Mutating a minibinder against the UPF0146 protein DSN99_02505

The surface that the binder covered on DSN99_02505, a UPF0146 protein from Archaeoglobi, was made of a tyrosine-bearing loop and the strands beside it. It offered aromatic rings, leucine side chains, exposed backbone groups and charges of both signs. All structures and outcomes here were computed, and none was confirmed by experiment.

Target sequence: MINLVLQLVEFIATRYKKVAEIGIGKNTLVAERLMEKGVKVVATDLKPVKTNVEFYIDDILNPKIEIYREAELVYSIRPPPELFSAIKMLAERIYADCLIKPLYGDYADGELVNYKGLSFYFWKIKNKHGCKTVSD

Starting minibinder, 71 residues: MIIYKFEKGDYKAFHYEDKKGYYELLVEKNGRSKERRRSKDNFFAFLKQYKKLSDEQKLNLIKEGLNEEDD

In silico complex, binder last:
């Protein structure tokens, strides 16, 4: 029973119009399915990737912010844990929400969310009015 | 020494320590197994959250982990 692609695409497509995938790698199916549902997707990786998705080579440790500026969500599927902080920092810098689906056993600093059986770390950073969370 | 064990249906997860370190072992009956070594901090930080999950959530994570491809 494969729920990752289906559930992740559903979660994202029902909530966001413009998203960025960090470290897309070989698994382009989520991004492609998002595009089919009308979501604008930009993807990055350190290595070139064959894909119909709008793609740029970029190092999330030193990101070119203009690539990501329009994204409402920054997400990454099974990134190395060393990148979790950088991915979250990028999301914070552009006021986007952040979603990380880690490998089993990898821990991100946050609450593990369950969406229809799929578990991932999610940070609600985007304010619908362009601000961070209302709590101070 | 097994620090935490979860099993449901055909699936098991063992979180254990030996003299070499901390390990996570995922097992499918008559099928795949995967084992990874973890740092102490990552091992316990993950377990703290994993224990709070429902049985269904724990099971789904094991199945997802067994389907992870080596990159």
């Amino acid at each position: 029973m494969i729920n990752l692609v289906l559930q992740l695409v559903e979660f994202i497509a029902t909530r966001y119009k413009k998203v960025a995938e960090i470290g897309i790698g070989k698994n382009t199916l989520v991004a492609e399915r998002l595009m089919e549902k009308g979501v604008k997707v930009v993807a990055t990786d350190l290595k070139p990737v064959k894909t119909n998705v709008e793609f740029y080579i970029d190092d999330i440790l030193n990101p070119k912010i203009e690539i990501y500026r329009e994204a409402e969500l920054v997400y990454s599927i099974r990134p190395p844990p060393e990148l979790f902080s950088a991915i979250k920092m990028l999301a914070e810098r552009i006021y986007a929400d952040c979603l990380i689906k880690p490998l089993y056993g990898d821990y991100a600093d946050g609450e593990l969310v369950n969406y229809k059986g799929l578990s991932f770390y999610f940070w609600k950073i985007k304010n619908k009015h362009g601000c961070k969370t209302v709590s101070d | 020494m097994i620090i935490y064990k979860f099993e449901k249906g055909d699936y098991k997860a063992f979180h254990y320590e030996d003299k070499k370190g901390y390990y996570e072992l995922l097992v499918e009956k008559n099928g795949r197994s995967k084992e990874r070594r973890r740092s102490k901090d990552n091992f316990f930080a993950f377990l703290k959250q994993y224990k709070k999950l429902s049985d269904e959530q724990k099971l789904n994570l094991i199945k997802e982990g067994l389907n992870e491809e080596d990159d």

In the starting model, target Tyr104 was surrounded by His15, Glu24 and Leu26 from the binder's strands and Phe46, Tyr50 and Leu61 from its helices. Binder Arg36 and Arg38 paired with target Asp106, and binder Glu64 with target Lys101. The helices also reached the target strands around Leu112, Asn114, Ser119 and Tyr121. Each trial made one mutation in the best binder so far, called the parent, and was compared with it.

In trial 1, Arg38→Met made the design much less likely to bind, by the model. Arg38, on the binder's third strand, had formed a salt bridge with target Asp106. Methionine is long and flexible but uncharged, and the variant could not be placed reliably on the target, suggesting that the charge pair mattered. The starting design remained the parent.

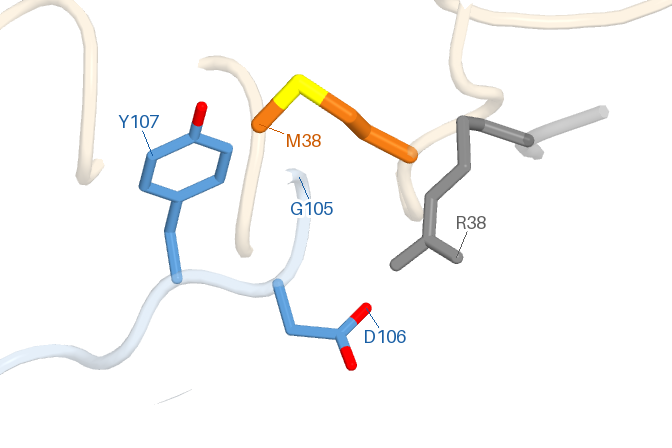
Binder Arg38→Met, with the old side chain in gray, the new one in orange, and target Gly105, Asp106 and Tyr107 in blue. The close-ups each come from a single predicted structure, whose polar contacts are dashed; the text follows the consensus of the predictions, so the two can differ.

Trial 2, Phe46→Ser in the first helix, was computed to be unfavorable and was dropped. The phenyl ring had rested against target Tyr104 and Gly105, whereas serine touched Tyr107 instead. Binder His15 also lost its hold on Tyr104. New contacts from the second helix apparently could not make up for the thinner cover over the target loop.

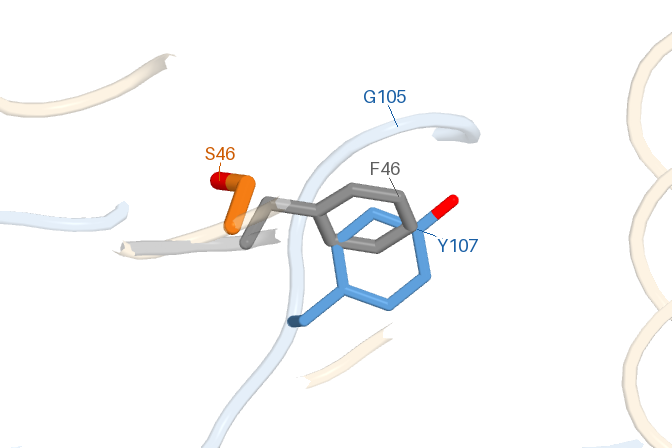
Phe46→Ser near target Gly105 and Tyr107, with the old binder laid onto the new pose.

Trial 3 introduced Tyr50→Arg, and binding was predicted to be far less likely. The first-helix tyrosine had lain against target Tyr104, and with arginine there was no dependable model of the complex. A flexible, charged chain was probably a poor substitute for a ring at this spot. Tyrosine stayed.

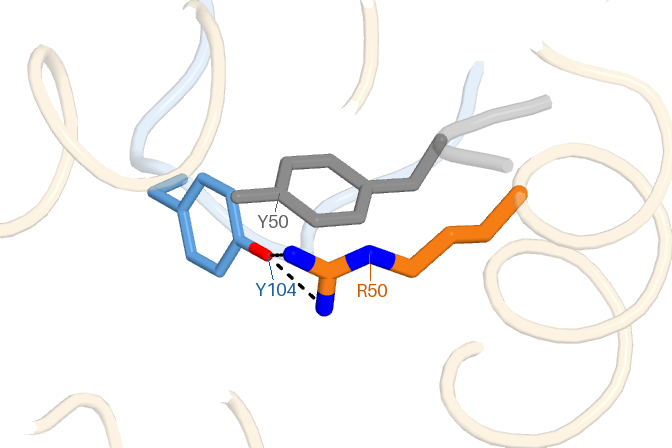
Tyr50→Arg beside target Tyr104.

Glu64→Leu, in trial 4, was strongly unfavorable in the calculation and was discarded. From the second helix, glutamate had made a salt bridge with target Lys101. Leucine offers a lysine neither a countercharge nor a hydrogen-bond acceptor, which may be why the model could not settle on a bound arrangement.

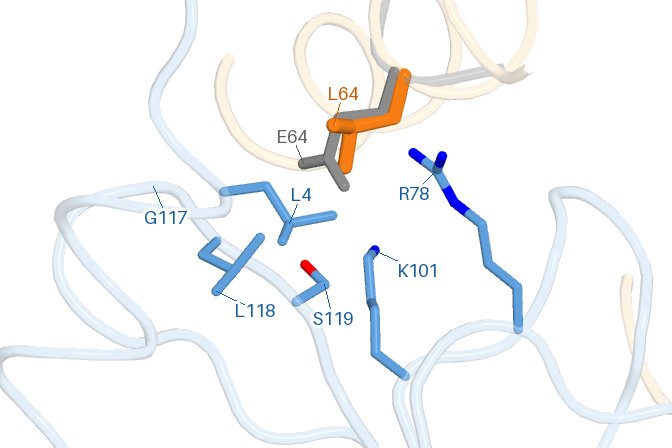
Glu64→Leu near target Arg78, Lys101, Leu118 and Ser119, with the variant laid onto the earlier design's pose.

With Leu53→Ser in trial 5, the model found the design less likely to bind. Leu53, in the loop between the binder's helices, had made a hydrophobic contact with target Leu112 that the small, polar serine scarcely maintained. Binder Gln49 picked up contact with Leu112 but lost its hydrogen bond to target Tyr121. The patch seemed to prefer a nonpolar partner, and leucine was kept.

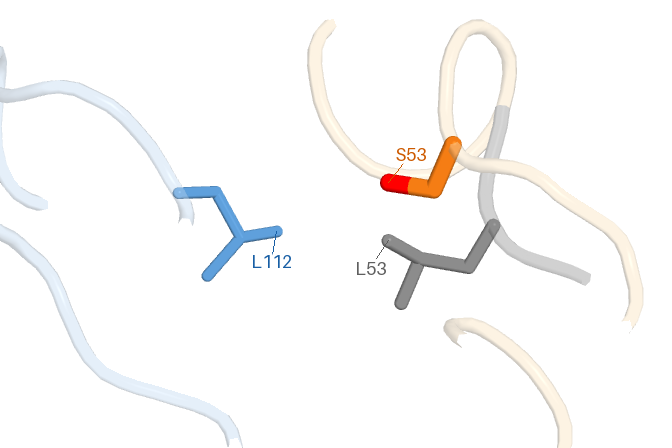
Leu53→Ser beside target Leu112.

Trial 6, Phe46→Lys, was computed to be highly unfavorable and was set aside. With lysine in place of the ring that had covered target Tyr104 and Gly105, the binder's position became uncertain. The setback was larger than with serine, perhaps because burying a charge added to the cost of losing the ring.

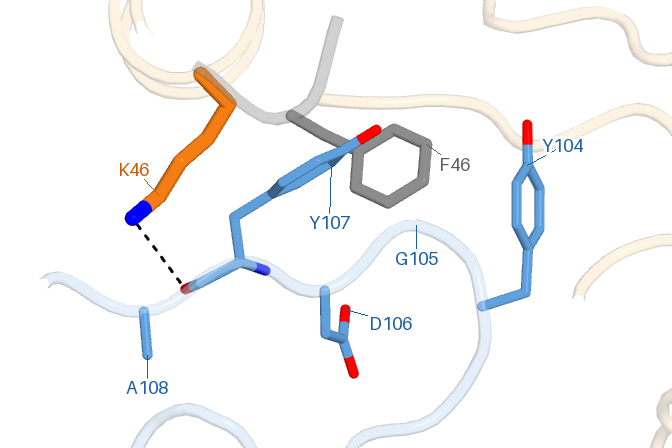
Phe46→Lys alongside the target loop from Tyr104 to Ala108.

In trial 7, Gln49→Met made the design more likely to bind, by the model. This first-helix glutamine had touched target Tyr107 and Tyr121, with hydrogen bonds to Tyr121 and the Gly110 backbone. Methionine gave up those bonds, stayed against Tyr107 and reached target Leu112. A flexible nonpolar chain seemed to suit this largely hydrophobic patch better than an amide did. The variant became the parent.

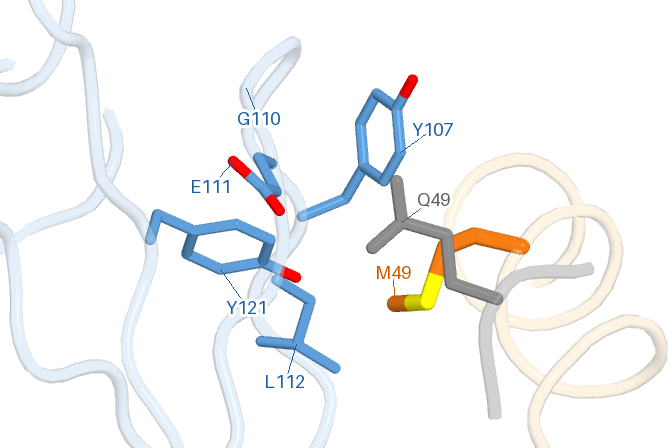
Gln49→Met among target Tyr107, Gly110, Leu112 and Tyr121.

Trial 8 made Leu61→Ile in the second helix, an unfavorable mutation according to the model. Both isomers contacted target Tyr104 and Ser119, but in the variant binder Tyr50 lost both its hydrogen bond and its close contact with Tyr104. Isoleucine branches nearer the backbone and may have disturbed the fit around that ring. The parent was unchanged.

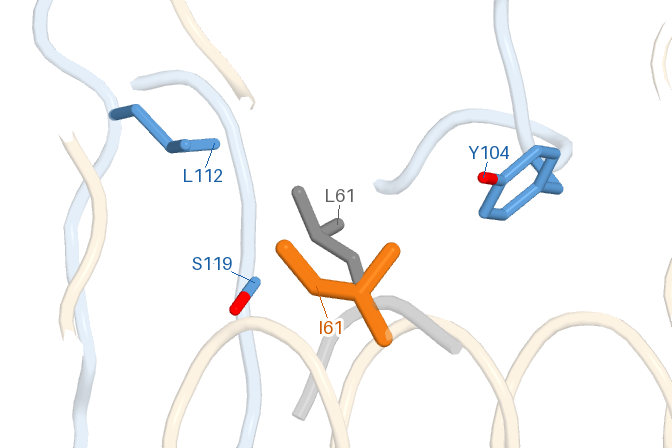
Leu61→Ile near target Tyr104, Leu112 and Ser119.

Val27→Lys, in trial 9, was computed to be favorable. Neither residue at this third-strand position made a lasting contact with the target, and the only difference elsewhere was that binder Arg36 lost its hydrogen bond to the backbone of target Tyr104. The contacts did not explain the gain. Lys27 was carried forward with Met49.

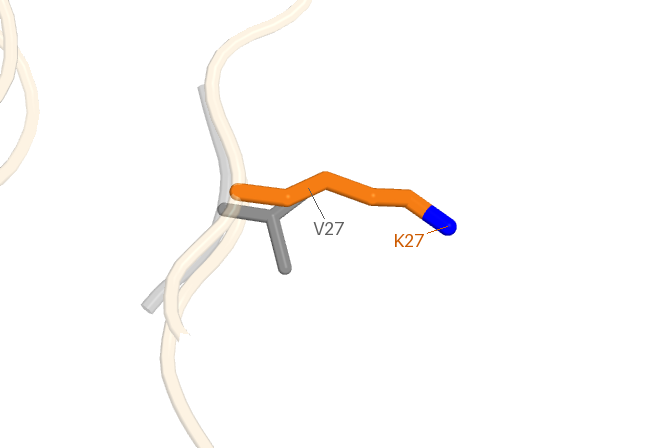
Val27→Lys, with no target residue close enough to be drawn.

In trial 10, Arg36→Val sharply lowered the predicted likelihood of binding and was rejected. In this parent, the third-strand arginine only grazed target Leu103 and Tyr104, while valine sat against Tyr104. Binder Glu24 and Glu68 gained contacts with that tyrosine too, but His15 lost its own, and the salt bridge from Arg38 to target Asp106 disappeared. Arg36 may have mattered mainly by keeping its neighbors in position.

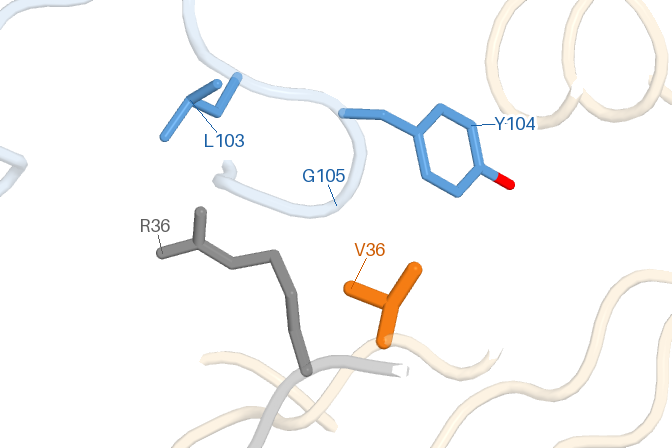
Arg36→Val beside target Leu103, Tyr104 and Gly105.

Trial 11, Arg38→Leu, was very unfavorable in the model. Arginine had lain along target Gly105 and Asp106, bonding to the Tyr104 backbone and pairing with the aspartate. Leucine kept only the Gly105 contact. Binder Arg36 and Asn42 formed new hydrogen bonds to the loop, but these apparently could not replace the charged anchor, so arginine stayed.

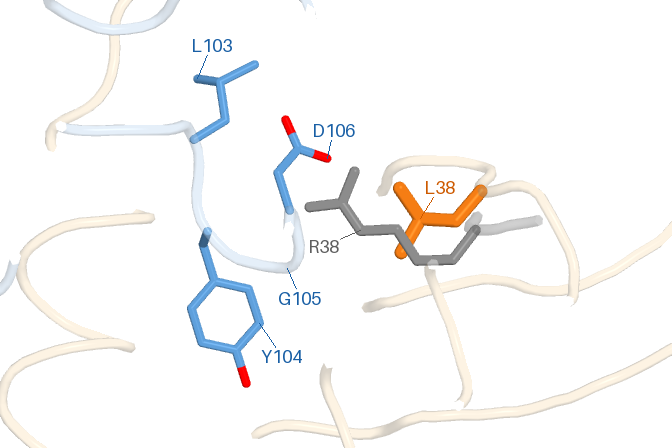
Arg38→Leu alongside target Leu103, Tyr104, Gly105 and Asp106.

After Leu53→Tyr in trial 12, binding was predicted to be less likely. Tyrosine preserved the contact with target Leu112 and added a hydrogen bond to Tyr121. Despite some other gains, binder Asn42 lost its bonds to the backbone of target Gly105 and Tyr107, and binder Ala45 came away from Tyr107. The bulkier ring may have displaced the first helix, and it was not retained.

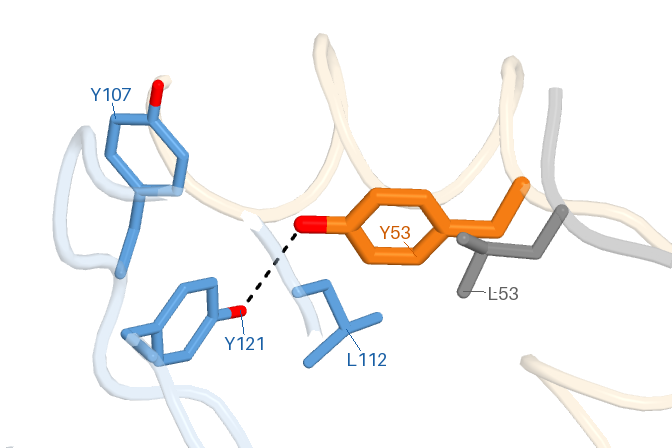
Leu53→Tyr among target Tyr107, Leu112 and Tyr121.

Trial 13, Tyr50→Phe, was computed to be about neutral. Removing the hydroxyl removed a hydrogen bond to target Tyr104, but the rings stayed together, and binder Arg36 gained contact with target Leu103. Set beside the arginine variant at this position, the result suggested that the ring mattered more than the hydroxyl. The parent kept Tyr50.

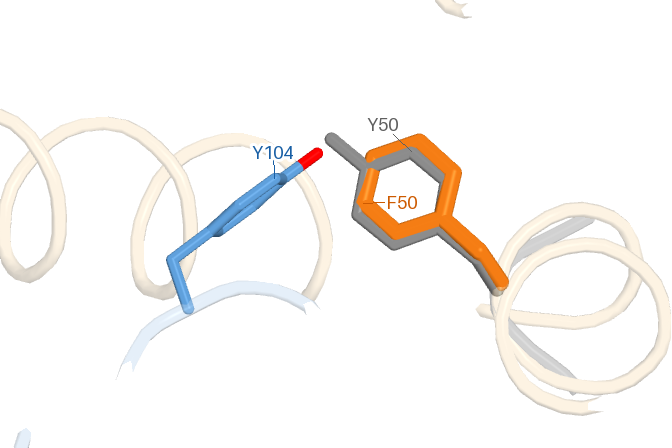
Tyr50→Phe beside target Tyr104.

Gln57→Arg, in trial 14, raised the modelled likelihood of binding. Like glutamine, this second-helix arginine lay against target Asn114, but it also hydrogen-bonded to the Leu112 backbone. Binder Asn60 gained bonds to target Ser119 and the Gly117 backbone, and Arg36 met target Leu103. In exchange, binder Tyr50 lost its bond to target Tyr104, and binder Leu53 and Leu61 lost contact with target Leu112 and Ser119, respectively. The longer donor plausibly secured the helix along the target's strand edge. Arg57 joined Met49 and Lys27 in the parent.

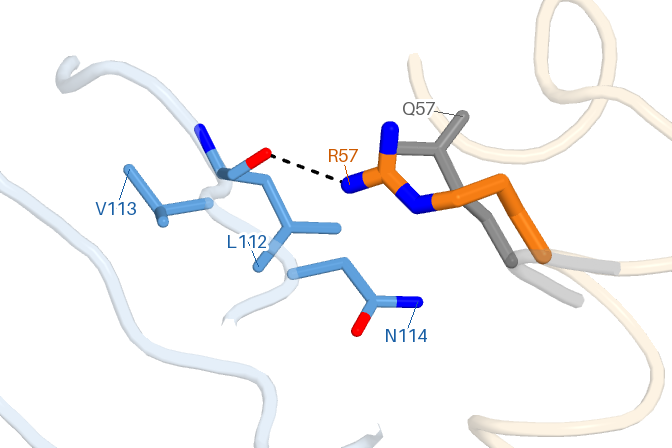
Gln57→Arg alongside target Leu112, Val113 and Asn114.

In trial 15, Ile62→Val left the design far less likely to bind, by the model, and was dropped. This second-helix isoleucine had only brushed target Tyr104, yet shortening it by one carbon gave no trustworthy complex. So slight a contact did not explain the loss, although a role in the binder's own core was possible.

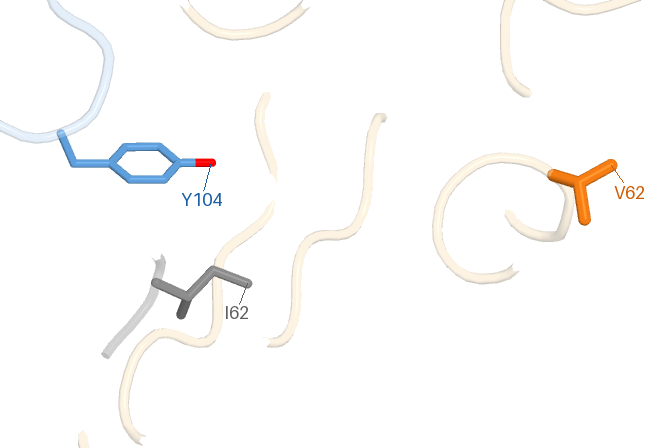
Ile62→Val near target Tyr104, with the variant laid onto the earlier design's pose.

Trial 16, Glu24→Arg on the third strand, was computed to be strongly unfavorable. Glutamate had sat against target Tyr104, whereas arginine made only glancing contact with Tyr104 and Gly105. Binder His15 and Tyr50 no longer pressed on that ring, although Met49, Leu53 and Glu68 gained target contacts. The longer, positive chain probably disrupted the pocket, and the parent stood.

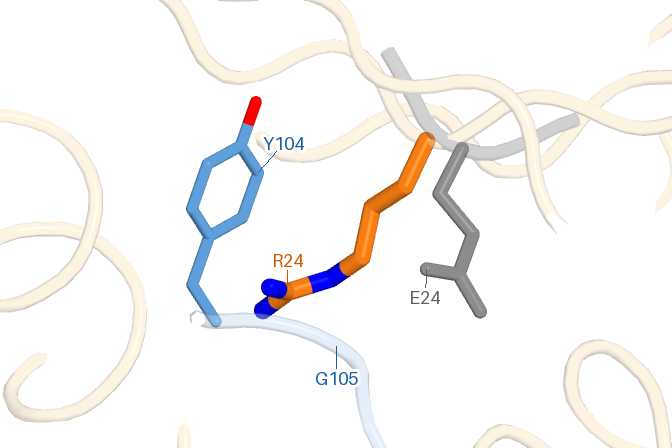
Glu24→Arg beside target Tyr104 and Gly105.

Glu24→Gln, in trial 17, left the predicted likelihood of binding essentially unchanged. Glutamine held the contact with target Tyr104 and also met Gly105, bonding to its backbone. The negative charge therefore seemed dispensable when size and polarity were preserved. The parent retained glutamate.

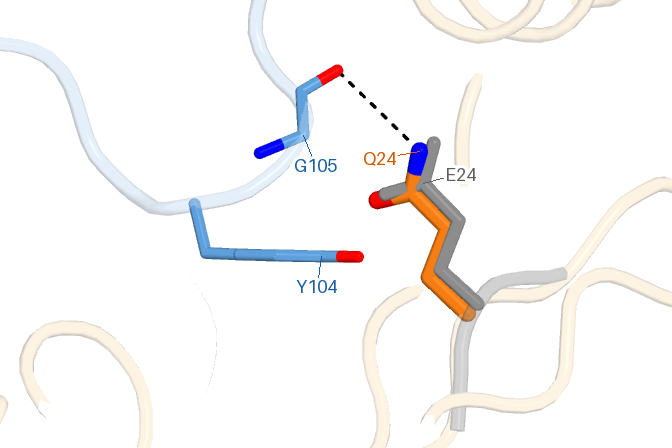
Glu24→Gln beside target Tyr104 and Gly105.

Trial 18 introduced Leu26→Tyr on the same strand, which the model found unfavorable. The new ring touched target Tyr104 as leucine had, and binder Arg36 regained its bond to that residue's backbone. However, binder His15, Glu24 and Tyr50 all lost their close fit against Tyr104. Enlarging one wall of the pocket apparently pushed the others away, so leucine stayed.

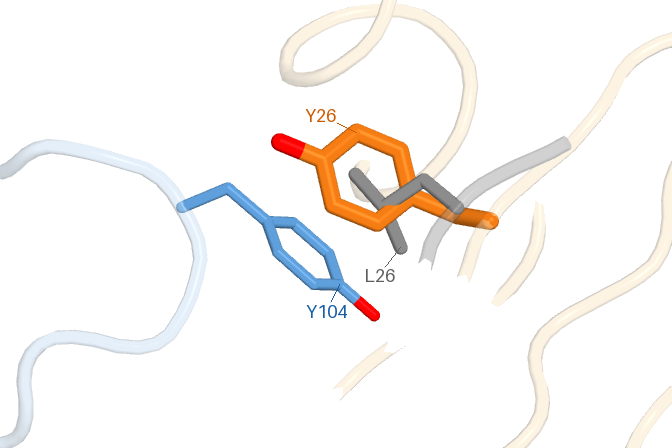
Leu26→Tyr beside target Tyr104.

Trial 19 repeated Arg38→Met in the current parent, and binding was computed to be much less likely. Arginine had supplied a hydrogen bond to the target's Tyr104 backbone, contact with Gly105 and the salt bridge to Asp106. As in trial 1, the methionine variant had no reliable placement, so the intervening gains had apparently not made this arginine expendable. The mutation was discarded.

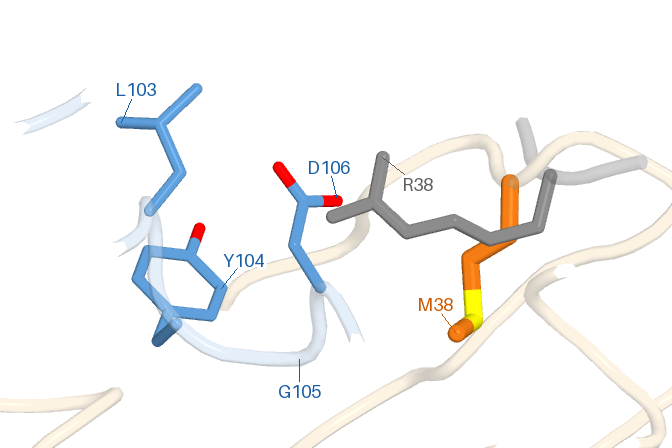
Arg38→Met alongside target Leu103, Tyr104, Gly105 and Asp106.

The best design overall was the parent from trial 14, carrying Val27→Lys, Gln49→Met and Gln57→Arg. By the model it was far more likely to bind than the starting design, and its interface was predicted with confidence.

Final sequence: MIIYKFEKGDYKAFHYEDKKGYYELLKEKNGRSKERRRSKDNFFAFLKMYKKLSDERKLNLIKEGLNEEDD

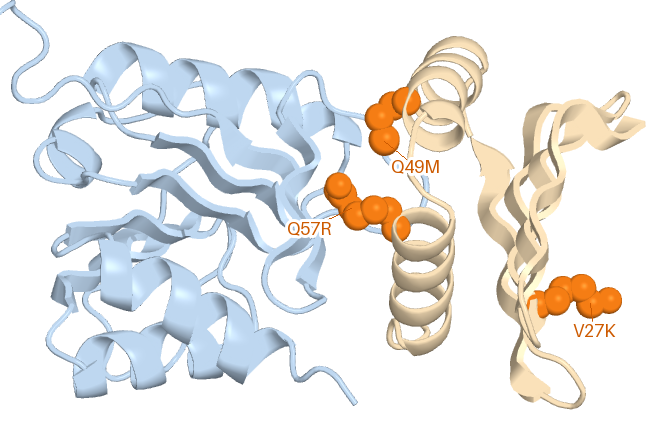
The whole final complex, with the target in pale blue, the binder in pale orange and the side chains that differ from the start as orange spheres.

The predictions favored a closely fitted pocket around target Tyr104, lined by binder His15, Glu24, Leu26, Phe46, Tyr50 and Leu61. They favored aromatic rings at positions 46 and 50, with the hydroxyl at 50 optional, leucine at 26 and 61, and either glutamate or glutamine at 24. Around the pocket they favored complementary charges, with binder Arg38 facing target Asp106 and binder Glu64 facing target Lys101. Near target Leu112, the preferred binder residues were nonpolar methionine at 49 and leucine at 53, with arginine at 57 reaching the target backbone. Lysine at 27 was also preferred, for no reason visible at the interface.

The predictions argued against positive charges at pocket positions 24, 46 and 50, nonpolar replacements for the salt-bridging residues, small serine at 46 or 53, and bulky tyrosine at 26 or 53. They also favored leaving binder Arg36 and Ile62 intact, since valine at either position was computed to be very costly even though the original side chain had hardly touched the target in that trial's parent.